# A helical minibinder on the loops of YajD

A binder for this site on YajD, a putative HNH nuclease from Alphaproteobacteria, has to fit a chemically mixed surface. Loops and short helical stretches set nonpolar side chains beside charged ones, with exposed backbone in between. Covering the nonpolar groups releases water, but any polar group covered along with them needs a new partner.

Target sequence: MRKLCAAPGCEDVAAPGKARCPDHQDDQDRRRAARKAAAQATPHAAAARALYADPRWTAAARRFLERHPLCVDCGELGVVEPATDVDHVVPHKGDRQLFWDRSNWQPLCHRCHSRKTAREVWHAHRG

Starting minibinder, 70 residues: MTPKEEFEKALEEIRRIQKEVPDVDERIKRAADPIRRFEENVGDPDNEEYKDQLKYLREAIRFLEREKKQ

Here is the predicted structure of the unmutated complex.
Amino acid sequence: MRKLCAAPGCEDVAAPGKARCPDHQDDQDRRRAARKAAAQATPHAAAARALYADPRWTAAARRFLERHPLCVDCGELGVVEPATDVDHVVPHKGDRQLFWDRSNWQPLCHRCHSRKTAREVWHAHRG
Amino acid sequence: MTPKEEFEKALEEIRRIQKEVPDVDERIKRAADPIRRFEENVGDPDNEEYKDQLKYLREAIRFLEREKKQ
């Protein structure tokens, strides 16, 4: 199936299975990588990486999910979905007290967690 | 099978019922089977992990019931 590149003003054919021609797809990929790298370089992101690097985190998160095995967001919609991620209800932003506060943890499936994380990154860039 | 594996099997059966059975009342009725089998295979009323697992299988039923209110 052939379609034109989605970039404004471009008349080239989109790469197979992509929205853009190879040149503009490469540009989009570079822009995505740059945004990710910039987000990862913030002071909050560095502090957060240090907290997640703590070997106690993996063990504590696993124990939490064993005791809280259902995605709470899916459950609000009446859907039975296993939780795979521990989410911080209030974003910890590298704050150790919020990170380890068990009352600030909730069980989410990966899809719901990714969606919530994406909203939090968007809001952080606004402020 | 370990108790954790039995729990995961029961939960997956409930998820399959939710996907395959269009009628909400029939889903709830059928979901009793995997819970009963879990109780038969694992049941240990003095074990905290078992009690939590059973609680969450019953929570799954409450999720299915939530659909009836819509």

The binder meets the target with helices 1 and 3. All structures and binding effects described here are computational estimates, which only experiments could confirm.

## The strip from P69 to V80

The first mutant carries L64→Y, on binder helix 3, where the leucine rests against target V80. The edit is predicted to be deleterious. No reliable bound arrangement emerges, so the tyrosine's contacts are unknown; a rigid ring with a hydroxyl may fit beside the valine less readily than leucine does. The starting design remains the current lead.

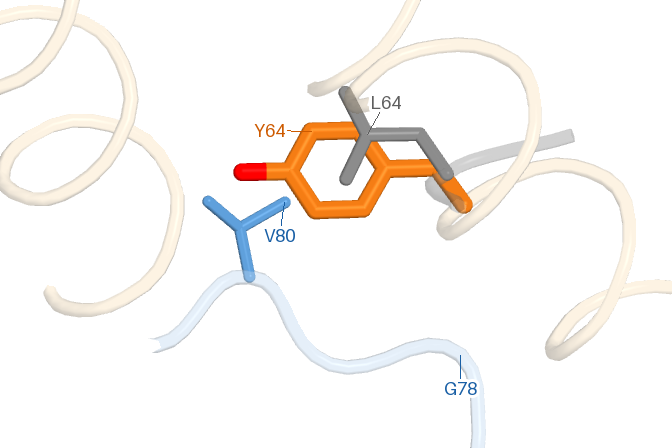
L64→Y near target G78 and V80, with the old side chain in gray, the new one in orange and target residues in blue. Each close-up shows one of several predicted models, with close polar atoms joined by dashes; the description keeps to bonds found in a majority of the models.

The next mutant combines F7→H, Y56→P and L64→F. Binder F7 touches target P69 and L64 touches V80, while Y56 lies along R67, H68 and P69 and hydrogen-bonds to the R67 backbone. The set is predicted to be strongly deleterious, and the binder's placement becomes uncertain. Proline is a natural suspect, since it disrupts helices and cannot make the tyrosine's hydrogen bond, but the three effects cannot be separated.

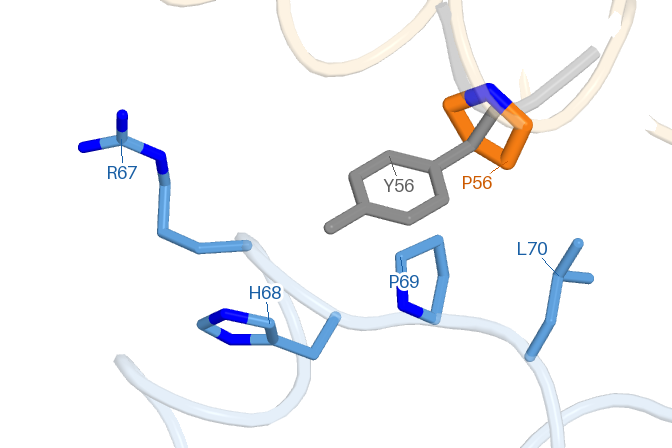
Y56→P, overlaid on the earlier design's pose, with target R67, H68, P69 and L70.

I14→M, A60→L and F63→L alter three binder residues that all meet target V80; F63 also reaches L70, G75 and G78. A strongly deleterious effect is predicted, with no dependable model of the complex. All three replacements are nonpolar, so shape is the likelier problem. Leucine could, for example, crowd the space that alanine fits.

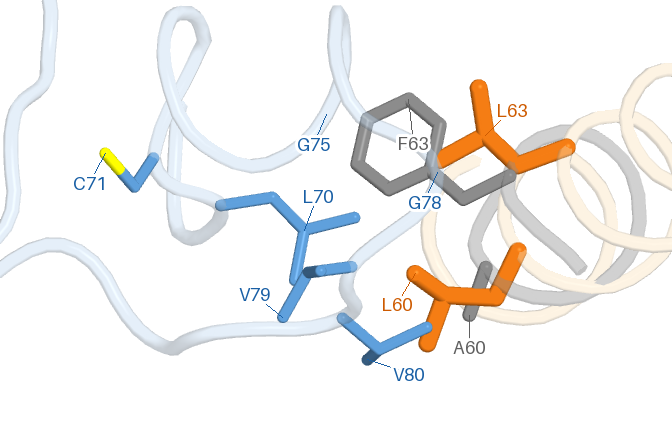
F63→L and A60→L, overlaid on the earlier design's pose, near target L70, G75, G78 and V80.

Another mutant joins L11→M, Q18→P and F63→K. Binder L11 contacts target L70, Q18 hydrogen-bonds to the backbone of G78 and V80, and F63 spans L70 to V80. This too is predicted to be highly deleterious, and no clear binding mode is found. Proline removes the glutamine's amide and may distort helix 1, while lysine brings a charge to a nonpolar patch. Either could contribute.

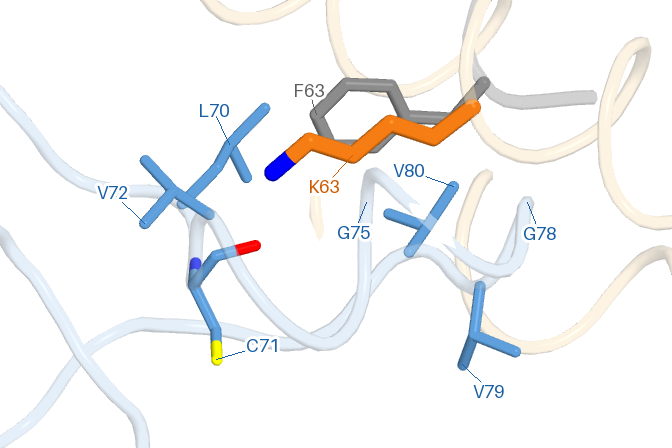
F63→K, overlaid on the earlier design's pose, near target L70, G75, G78 and V80.

E59→I and E67→L replace two glutamates on helix 3. Binder E59 leans on target L70, and E67 has no lasting contact. The pair is predicted to be strongly beneficial and gives the new current lead. I59 keeps the L70 contact, and L67 reaches G78. Q18 gains a nonpolar contact with V80 but loses its hydrogen bond to G78; R15 loses its bond to the V80 backbone, and F63 leaves G78. Nonpolar side chains probably suit these uncharged surfaces better than carboxylates, which are costly to strip of water, though neither edit can be credited alone.

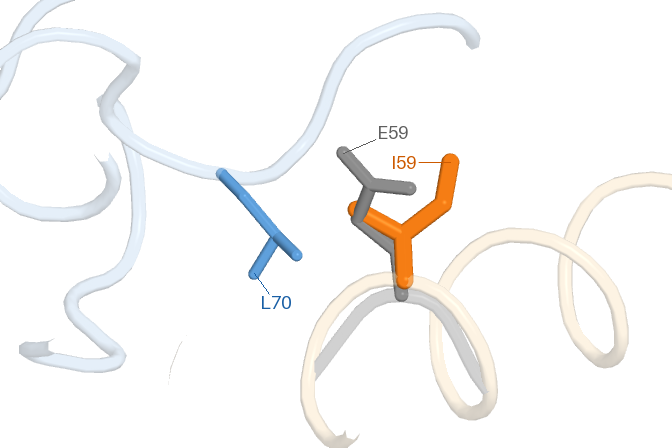
E59→I beside target L70.

## The E66–R67 edge and neighbouring contacts

K4→R changes a helix 1 lysine that only grazes target E66. The edit is predicted to be neutral and is not kept. Arginine does lie against E66 and hydrogen-bond to its backbone, but at an edge such a bond may simply replace one with water.

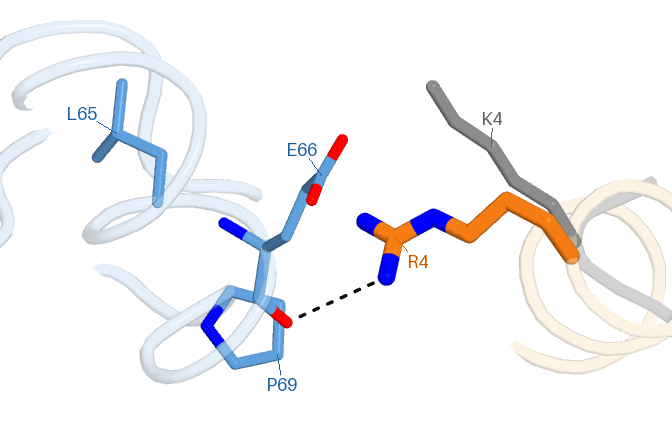
K4→R with target L65, E66 and P69.

F7→L is paired with D52→E. The binder's phenylalanine contacts target P69, and its aspartate forms a salt bridge with R67. The prediction is strongly deleterious, and the binder finds no well-defined position. Both edits look conservative, yet leucine lacks the flat face that aromatic rings offer to proline, and glutamate moves the charge farther from the helix.

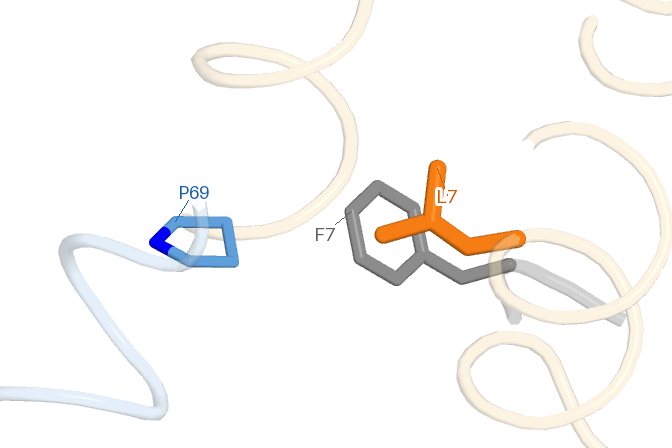
F7→L, overlaid on the earlier design's pose, beside target P69.

F63→A, made alone, removes the binder ring that covers target L70, G75 and V80. It is predicted to be severely deleterious, leaving the bound arrangement unresolved. A methyl group cannot span that surface, and this version of the binder apparently depends on the coverage.

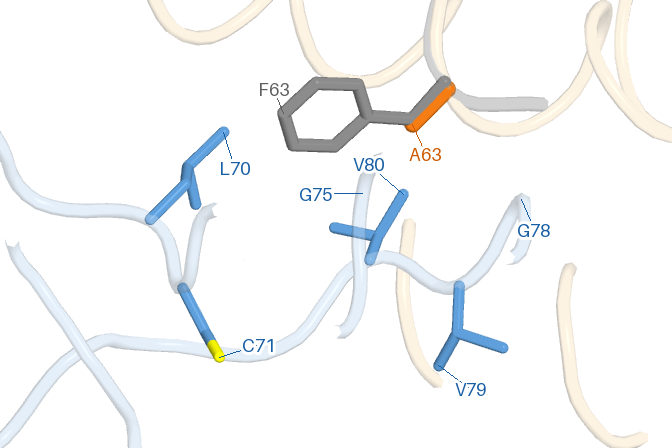
F63→A near target L70, G75, G78 and V80.

K4→R returns alongside E8→L and D52→L. Binder K4 brushes target E66, E8 has no stable partner, and D52 pairs with R67. The combination is predicted to be beneficial and becomes the current lead. R4 rests against E66, L8 still has no stable partner, and L52 lies against R67. Leucine may gain more from the arginine's hydrocarbon stem than aspartate does from an exposed salt bridge. Since K4→R alone is predicted to be neutral, position 52 is a plausible source of the gain, but it is not isolated.

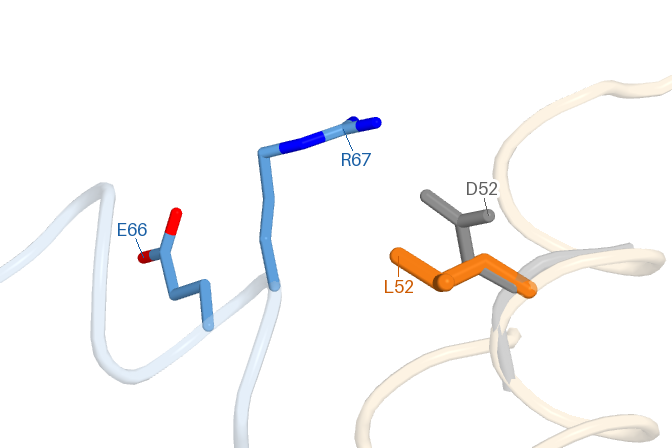
D52→L with target E66 and R67.

The next mutant has F7→I, L52→E and I59→L. Binder F7 meets target P69, L52 meets R67, and I59 now only skims L70. Together the edits are predicted to be strongly deleterious. E52 forms a salt bridge with R67 and L59 contacts L70, but I7 loses P69. Elsewhere, Y56 loses L70 and F63 loses V80. The restored ion pair does not appear to make up for the lost nonpolar contacts.

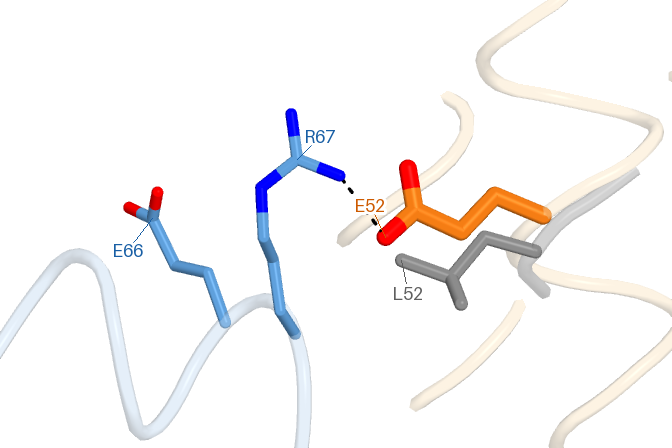
L52→E with target E66 and R67.

Q18→M, Y56→F and L64→F are tried together. Binder Q18 touches target V79 and V80 and hydrogen-bonds to the V80 backbone. Y56 bonds to H68 and the R67 backbone while covering H68, P69 and L70, and L64 touches V80. The mutant is predicted to be strongly deleterious and has no trustworthy bound structure. Methionine and phenylalanine cannot supply those hydrogen bonds, which may leave target backbone groups unpaired; a ring at 64 could add to the cost.

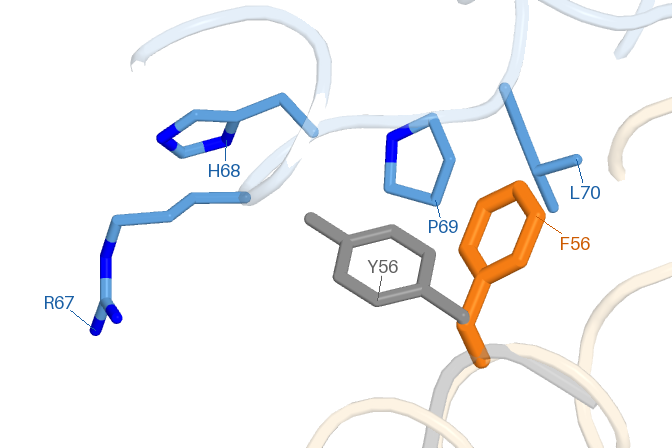
Y56→F, overlaid on the earlier design's pose, with target R67, H68, P69 and L70.

Y56→N changes only that tyrosine, with its two hydrogen-bond partners and its contacts from H68 to L70. The edit is predicted to be beneficial and is carried into the current lead. N56 keeps the bond to the R67 backbone and the contact with P69, and binder Q53 gains a hydrogen bond to the target's E66 backbone. The compact amide may let helix 3 settle more favorably along this edge, even though it covers less surface.

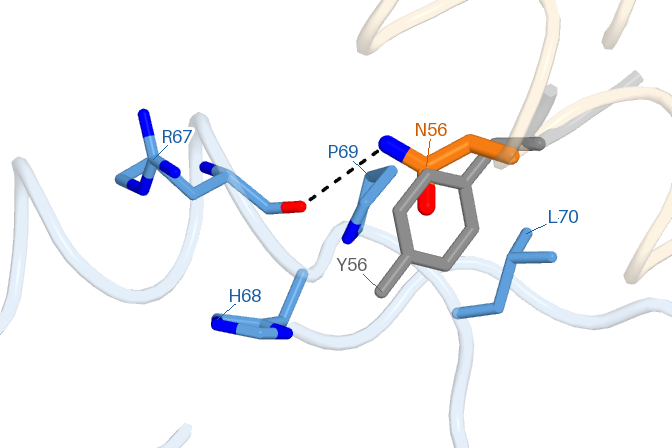
Y56→N with target R67, H68, P69 and L70.

Q18→Y, A60→Y and R66→F introduce three aromatic rings. Binder Q18 contacts target V79 and V80 and bonds to the V80 backbone, A60 sits against V80, and R66 now forms a salt bridge with E76. A strongly deleterious outcome is predicted, with the binder's position left in doubt. Two tyrosines may overcrowd V80, and phenylalanine cannot pair with the charge of E76.

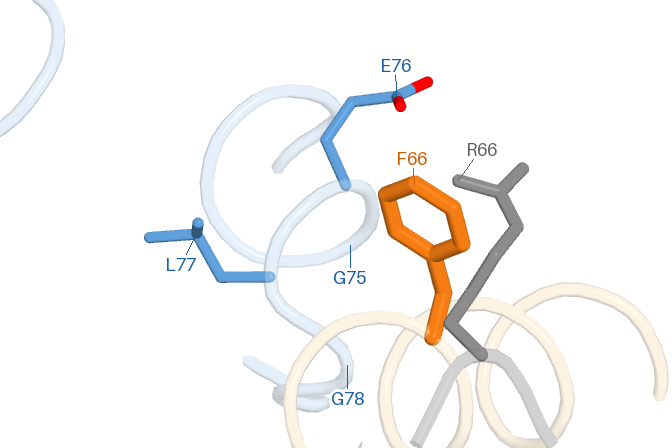
R66→F, overlaid on the earlier design's pose, with target G75, E76, L77 and G78.

## Outer positions and the central contacts

D25→E and R36→E fall on binder helix 2, where neither original residue has a sustained target contact. The pair is predicted to be neutral and is not adopted. The glutamates make no such contact either, which probably explains why even a charge reversal matters little.

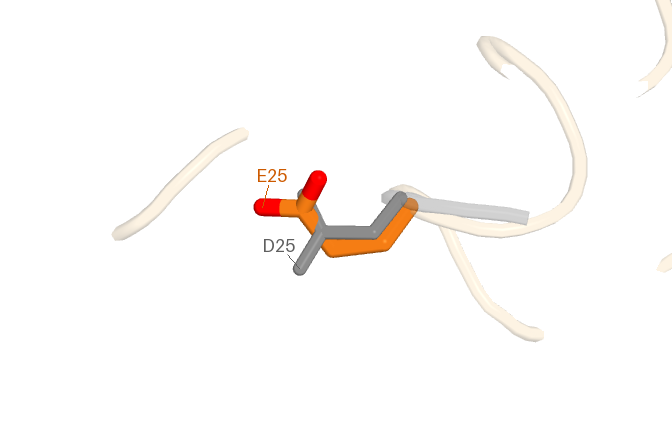
D25→E, with no target residue near enough to draw.

K9→E and R37→E reverse charges on helices 1 and 2, at binder positions with no regular target partner. Their predicted effect is also neutral, so the current lead stands. Neither new residue engages the target, suggesting that modest shifts in overall charge count for little.

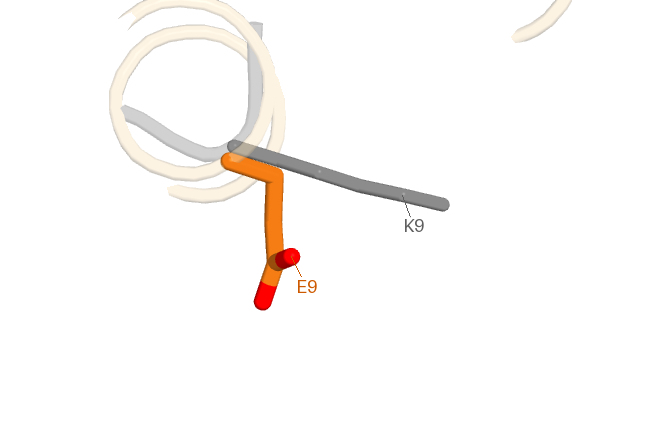
K9→E, with no target residue near enough to draw.

L11→E comes with N56→S. Binder L11 lies against target L70, while N56 touches P69 and bonds to the R67 backbone. The mutant is predicted to be strongly deleterious, and no convincing complex forms in the model. Glutamate would put a charge against leucine, and serine may be too short to reproduce the asparagine's hydrogen bond.

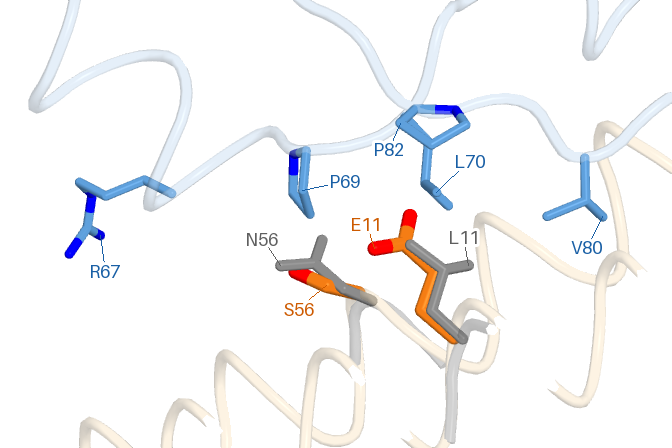
N56→S and L11→E, overlaid on the earlier design's pose, with target R67, P69, L70, V80 and P82.

L11→V accompanies two reversions, N56→Y and L67→E. The outgoing binder residues contact, respectively, target L70, the R67 backbone and P69, and G78. These edits are predicted to be highly deleterious, with no secure placement of the binder. Valine has less reach than leucine and is less suited to a helix, and the reversions undo edits from two earlier gains. Their shares of the loss are unknown.

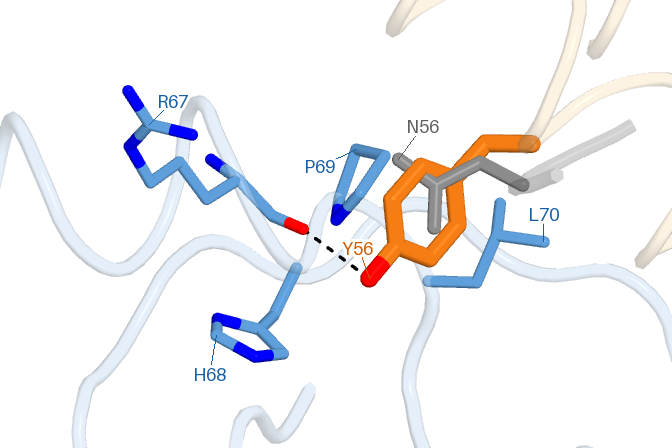
N56→Y with target R67, H68, P69 and L70.

F63→A is tried again, now with K19→R and R27→K. Binder F63 at this stage touches target L70 and G75, and the other two residues have no persistent contacts. The mutant is predicted to be neutral and is not retained. A63 still meets G75, R66 gains a hydrogen bond to the G75 backbone, and R19 and K27 stay unengaged. The contrast with the earlier F63→A suggests that the effect depends on context. The ring has already lost its V80 contact, and the new bond or the edits kept since then may compensate for its removal.

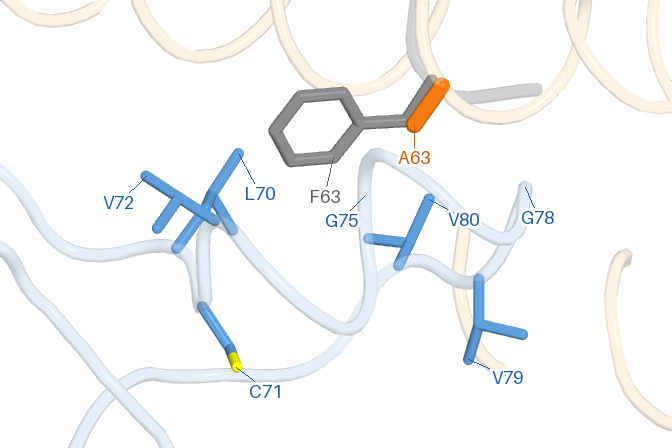
F63→A near target L70, G75, G78 and V80.

R4→S shortens a binder side chain that now only brushes target E66. It is predicted to be neutral, and the current lead keeps its arginine. Serine makes no lasting contact, which fits a minor role for position 4.

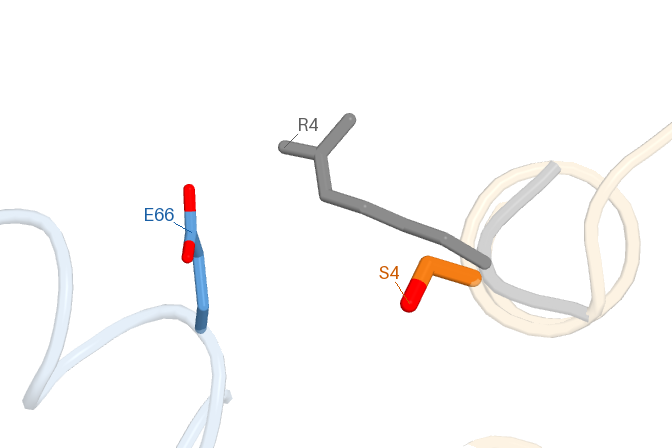
R4→S beside target E66.

## What the YajD site asks of a binder

The best design overall is the lead reached with Y56→N, which also carries K4→R, E8→L, D52→L, E59→I and E67→L. It is predicted to bind far better than the start, and its interface is modelled with confidence.

Its sequence: MTPREEFLKALEEIRRIQKEVPDVDERIKRAADPIRRFEENVGDPDNEEYKLQLKNLRIAIRFLERLKKQ

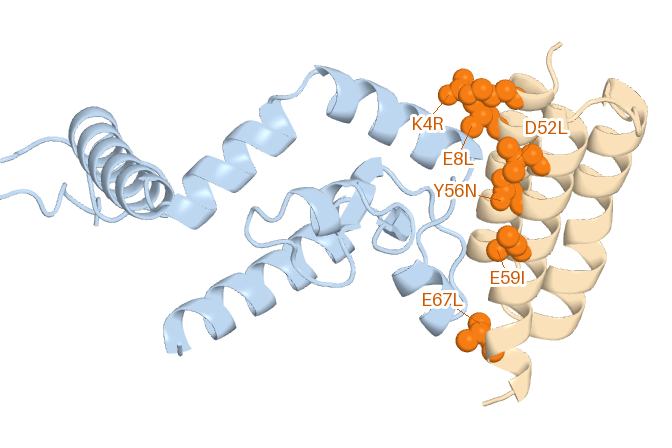
The whole final complex, with the target in pale blue, the binder in pale orange and side chains that differ from the start as orange spheres.

The predictions favor close-fitting nonpolar coverage of the target's loops. Binder F7 offers a ring to target P69, L11 and I59 meet L70, and L67 covers G78. I14, A60 and L64 surround V80, with a small residue at 60 and an aliphatic one at 64. F63 bridges L70 and G75, although the need for its ring depends on the rest of the design. Against target R67, the favored design has leucine at 52 in place of an acid.

Polar side chains are favored where they have specific partners. Binder Q18, Q53 and N56 bond to the backbone of target V80, E66 and R67, respectively, and asparagine at 56 is predicted to outperform tyrosine. R15 and R66 pair with target E81 and E76. Position 4 and the outer positions tested appear tolerant.

The predictions argue against proline within the contact helices, charges on the nonpolar patch, extra bulk around V80, loss of the ring at 7 and loss of the backbone hydrogen bonds from 18 and 56. Most of these cautions rest on combined edits, so they are firmer as a pattern than at any single position.